User: The target is 8-oxo-dGTP diphosphatase from an Acidobacteriota bacterium.

Target sequence: MRSAQSALSRLPDARHLPRLPLQPGPRRPNVVNQSAEPKIVTVVAAVLEEHGRICITTRPEGTHLAGYWEFPGGKVEPGEDPTEALIRELREELAVEIEVGPLLHRSNFSYPDRRVELSFYASRPKGVPTPQQGQELRWVKRDELTTLSFPPADKELIRKLANQAK

Starting minibinder: NTIDFENGTITIKGVTYTVVEAQPLDEEETEFFLEVEDENGDEAFLLLEITEEGVNVYRQLGFEFEKVDMSPSYLQ

Model: All structures and binding outcomes here are computer predictions, not measurements.

User: The first trial is E64M. Binder E64 forms a salt bridge with target K75. How does methionine fare?

Model: It brings a predicted loss. The binder shifts and M64 only grazes the lysine, probably a poor substitute for a charge pair.

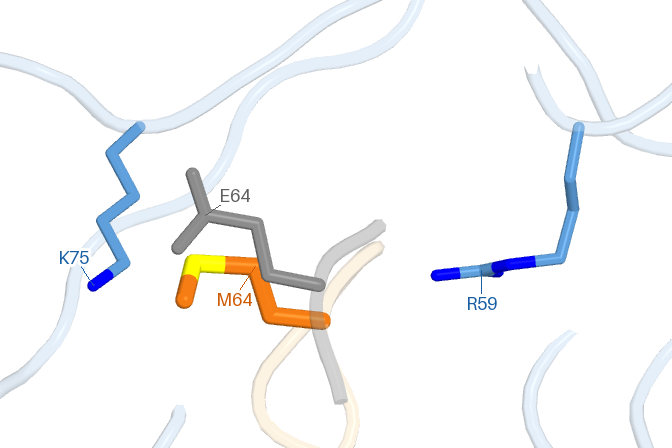
E64M beside target R59 and K75, with the old side chain gray, the new one orange and target residues blue. Dashes in these pictures mark polar contacts in a single prediction; the text follows the consensus of the predictions, so the two can differ.

User: What about V55I+L75E? Neither binder residue has a lasting contact with the target.

Model: The prediction hardly changes, so the starting design stays. In a shifted pose, I55 meets target L17 and other binder residues reach target A4 and L20, to no evident benefit. Binder E75 finds no partner.

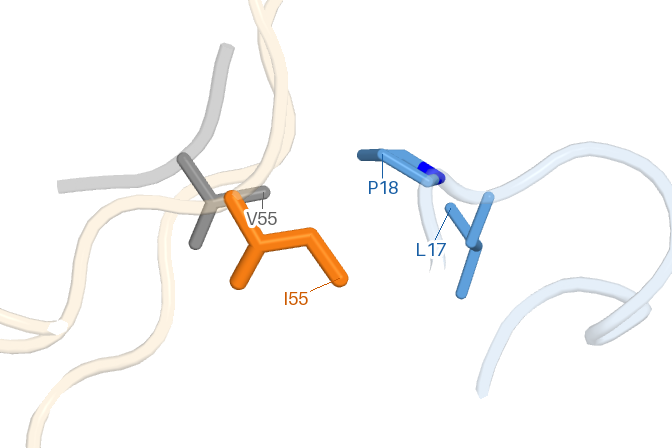
V55I with target L17 and P18.

User: And V15A+E64F? Binder V15 rests on target P112, and E64 pairs with target K75.

Model: Together they give a predicted loss. A15 still touches the proline, while F64 lies against the lysine without matching its charge. The missing salt bridge is again a suspect, though the smaller alanine may contribute.

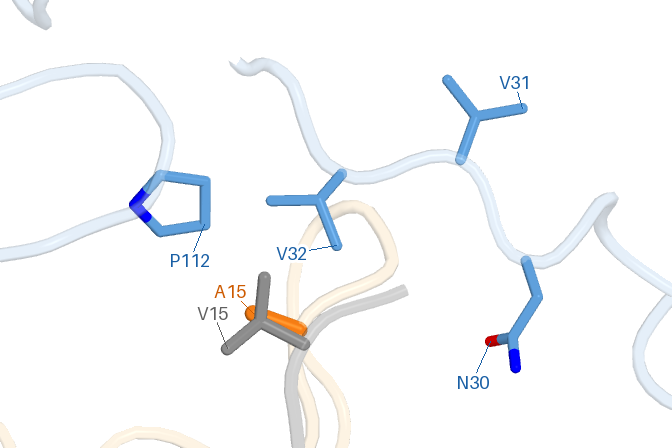
V15A with target N30, V31, V32 and P112.

User: Next is F33I+E64P. Besides E64's salt bridge, this involves binder F33, which nestles against target L65, Y68, P151 and P152.

Model: Another predicted loss, with no reliable placement of the binder. Removing a broad ring from that hydrophobic patch could be responsible, as could trading a charge for rigid proline.

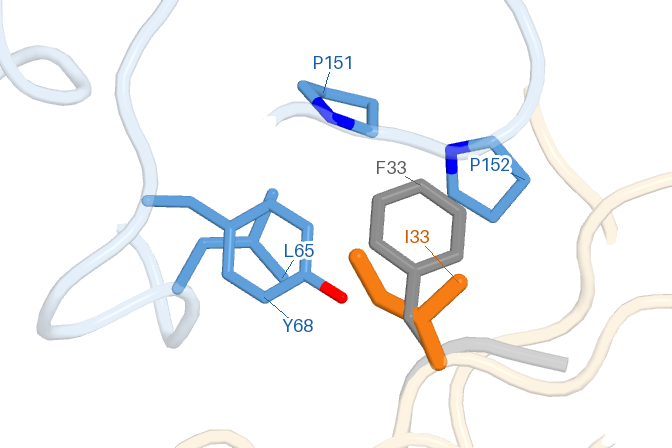
F33I laid onto the earlier design's pose, with target L65, Y68, P151 and P152.

User: How about E29L+L61A? Binder E29 makes no regular contact, while L61 lies against target Y111 and R114.

Model: The predicted loss is large, and the binder's position becomes uncertain. Alanine may be too short to fill leucine's place, but E29L could share the blame.

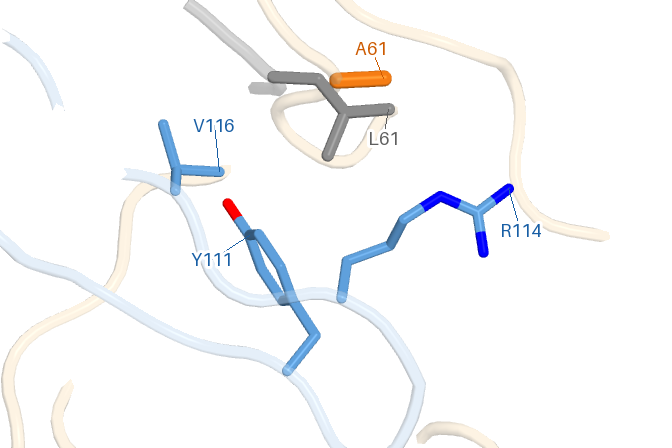
L61A laid onto the earlier design's pose, with target Y111, R114 and V116.

User: What does V19W do? Binder V19 just brushes target A4 and L8.

Model: It leaves predicted binding about level and is not kept. The pose moves and the tryptophan settles on target L11, a hydrophobic contact that seems to add little.

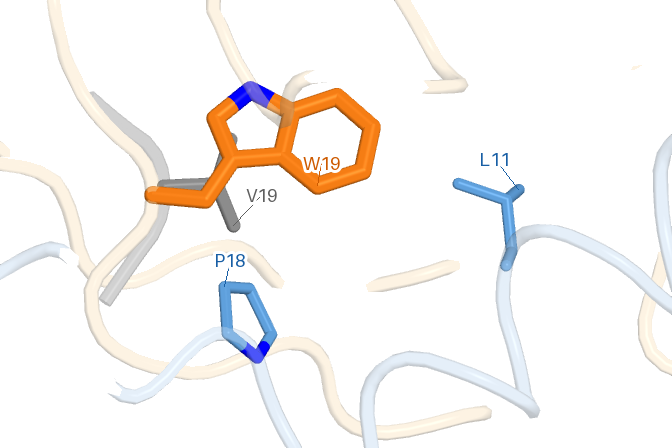
V19W near target L11 and P18, with the old binder laid onto the new pose.

User: And L61F, replacing the binder leucine that touches target Y111 and R114?

Model: That is a predicted loss. F61 keeps those neighbors and adds target V116, but the binder shifts. A stiff ring may fit this spot less comfortably than leucine.

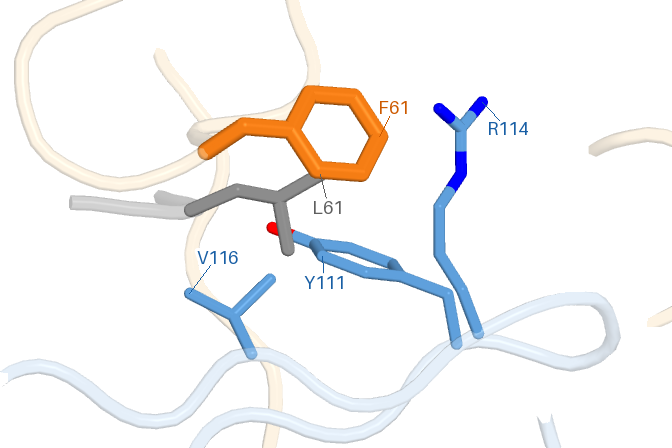
L61F with target Y111, R114 and V116.

User: Next comes G14L+Y17I. Binder G14 has no stable contact, and Y17 skims target S110, Y111 and P112.

Model: The pair yields a predicted loss. L14 grazes target N30, I17 loses touch, and in the altered pose binder E21 gives up its salt bridge with target K155. The loop may need glycine's flexibility, though the swaps cannot be separated.

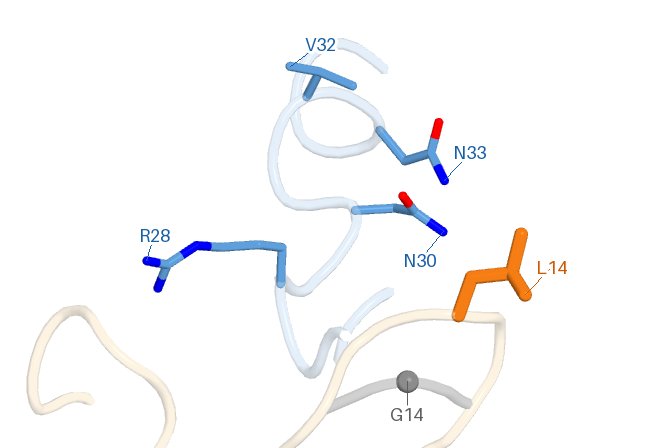
G14L with target R28, N30, V32 and N33.

User: What of Y17I+F45P? Binder Y17 lightly touches target S110 through P112. Binder F45 sits against target F109, P152 and A153, with a backbone hydrogen bond to target Y111.

Model: There is no clear predicted gain or loss, so the starting design remains. The pose shifts, I17 meets target P112, and P45 keeps the F109 contact and the backbone bond. Other contacts come and go, but the ring at 45 looks dispensable.

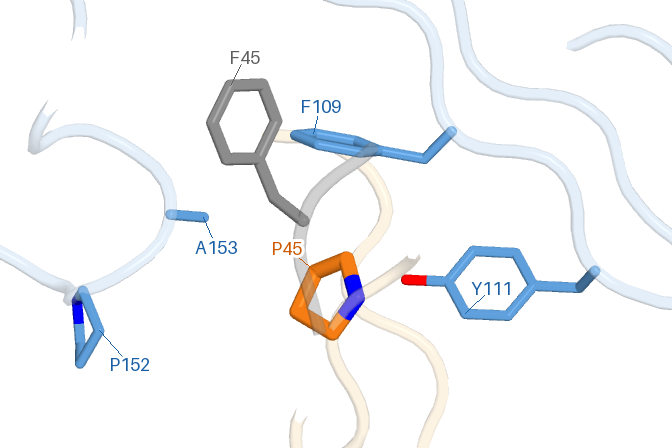
F45P with target F109, Y111, P152 and A153.

User: Now F5N+F45L. Binder F5 leans on target L11, A14 and L17, and F45 on target F109, P152 and A153.

Model: This is a predicted gain and becomes the best design so far. With the binder repositioned, N5 hydrogen-bonds to the backbone of target L8. L45 retains target F109, A153 and the backbone bond to Y111. Either the new polar contact or a trimmer hydrophobic fit could explain it.

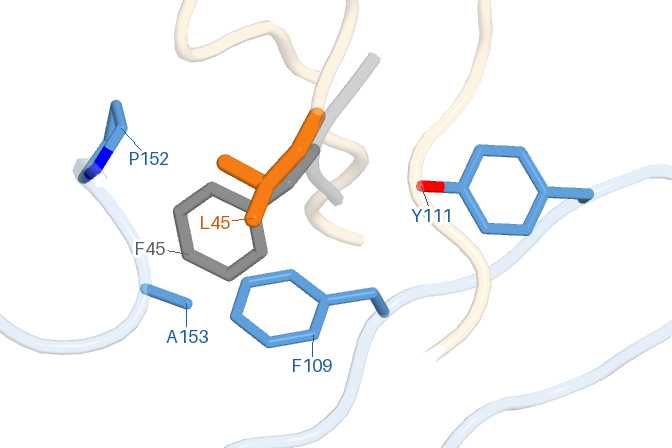
F45L with target F109, Y111, P152 and A153.

User: On that design, what about Q60Y+P72E? Binder Q60 makes a backbone hydrogen bond to target Y111, and binder P72 has no steady partner.

Model: A further predicted gain makes this the best design so far. Y60 keeps the bond and lays its ring against target F109 and A153, while E72 remains unengaged. Covering that nonpolar surface is the likelier cause, though neither swap is tested alone.

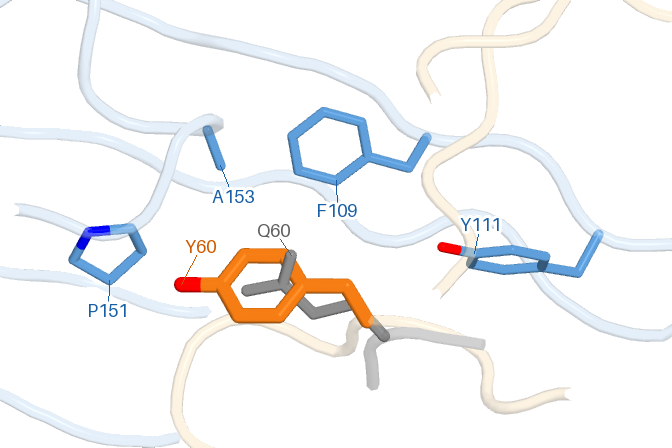
Q60Y with target F109, Y111, P151 and A153.

User: How does L61M fare? Binder L61 now touches target Y111 and V116.

Model: Predicted binding is essentially unchanged, so leucine stays. M61 holds those contacts and reaches target R114 in a shifted pose. Given the losses involving alanine and phenylalanine, the site seems to suit a medium-sized, flexible hydrophobic chain.

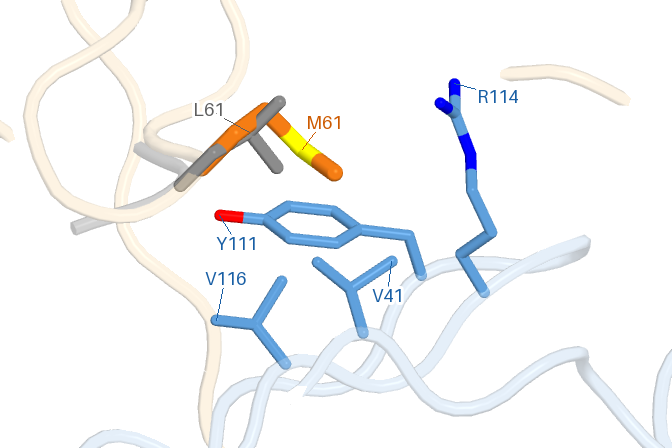
L61M with target V41, Y111, R114 and V116.

User: And N5S+E66R? Binder N5 bonds to the backbone of target L8 and touches target S9. Binder E66 forms a salt bridge with target R114.

Model: The result is a large predicted loss. Neither new residue holds on to the target, and as the binder moves, its F63 loses target R59, E70 and P72. Repulsion between the arginines is plausible, but serine's shorter reach may matter too.

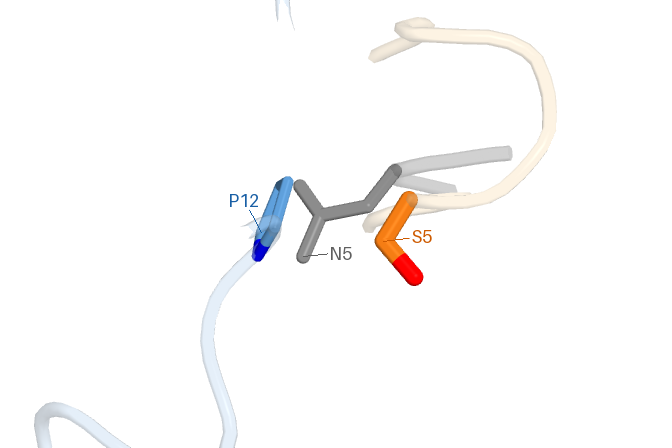
N5S near target P12, with the old binder laid onto the new pose.

User: What about E6N+L75I? Binder E6 touches target P18, and binder L75 has no persistent contact.

Model: Little changes in the prediction, and neither swap is carried forward. N6 stays on the proline, I75 meets target A14, and binder E64 regains its salt bridge with target K75. The contacts do not explain why no gain follows.

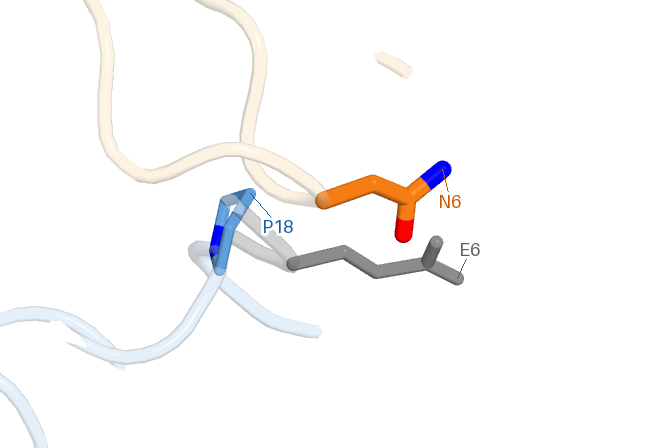
E6N near target P18, with the old binder laid onto the new pose.

User: Next is F63W. Binder F63 sits among target V43, A45, E70, P72, G73 and G74, with a backbone hydrogen bond to target R59.

Model: Tryptophan produces a predicted loss. The pose changes, and W63 keeps the bond and target V43 but trades the rest for target V41 and K75. The larger ring probably cannot fit the pocket lined by those glycines.

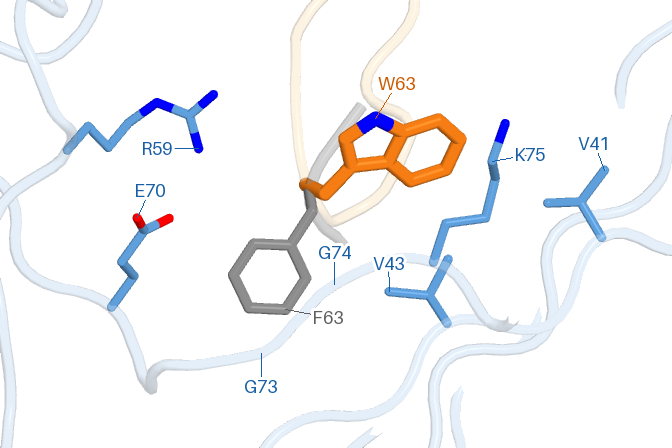
F63W with target V41, V43, R59, E70, G73, G74 and K75.

User: And R59L? Binder R59 rests on target Y111 and forms a salt bridge with target D113, close to the positive target R114.

Model: This swap gives a predicted gain and the new best design so far. L59 stays on the tyrosine as the binder shifts. Binder I12 and K13 reach target P112, and K13 pairs with target D113. Leucine likely relieves repulsion from R114, while the lysine takes care of the aspartate.

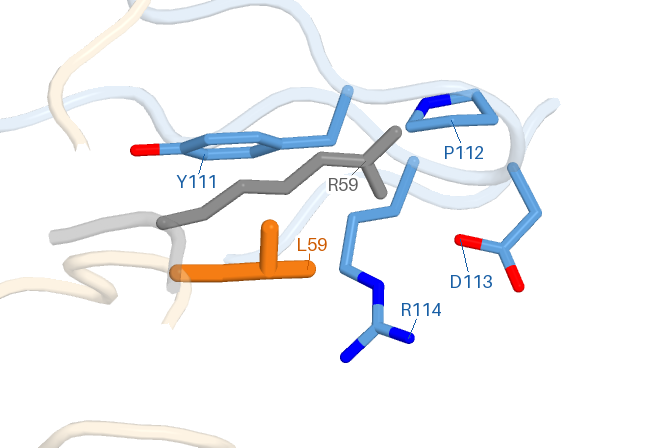
R59L with target Y111, P112, D113 and R114.

User: What about F32Y+L46M? Binder F32 now lacks a steady contact, and L46 only just reaches target Y111.

Model: Predicted binding holds about steady, so these swaps are left out. The pose shifts, Y32 meets target L11, M46 has no partner, and binder Y17 loses its hydrogen bond to the backbone of target S110. These changes may offset one another.

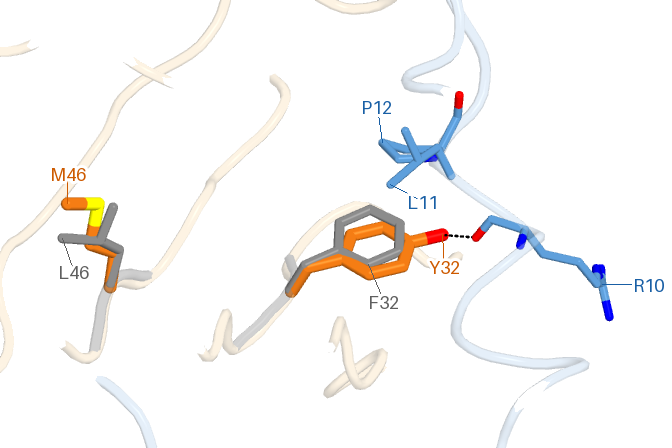
F32Y+L46M near target R10, L11 and P12, with the old binder laid onto the new pose.

User: Which design comes out best, and what does this target want?

Model: The best carries F5N+F45L+R59L+Q60Y+P72E, with a confidently modelled interface and a large predicted gain over the start.

Final sequence: NTIDNENGTITIKGVTYTVVEAQPLDEEETEFFLEVEDENGDEALLLLEITEEGVNVYLYLGFEFEKVDMSESYLQ

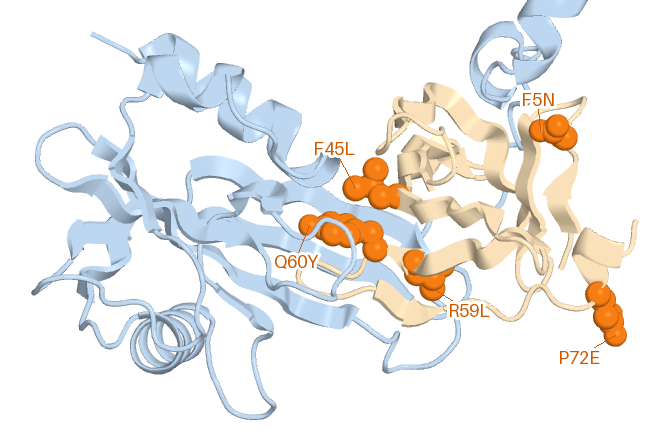
The final complex, with the target pale blue, the binder pale orange and side chains that differ from the start as orange spheres.

The predictions favor a binder anchored along target F109 to Y111 by backbone hydrogen bonds from binder positions 43, 45 and 60. Around these they favor hydrophobic side chains: leucine at 59 and leucine or methionine at 61 against target Y111, with leucine at 45 and tyrosine at 60 near target A153. Binder F63 fills the pocket by target G73 and G74, and binder L25, F33 and F65 cover target L65.

The favored charges are complementary, with binder E64 facing target K75, binder E66 facing target R114, binder E21 and E35 facing target K155, and binder K13 facing target D113. Not all of these are tested, and the support for N5, L45, Y60, E66 and E72 comes only from paired swaps.

The predictions argue against positive charge near target R114, uncharged replacements at binder 64, tryptophan at 63, and phenylalanine or probably alanine at 61. Extra hydrophobic contact with the target's N-terminal stretch, around L11 to L20, brings no clear predicted gain.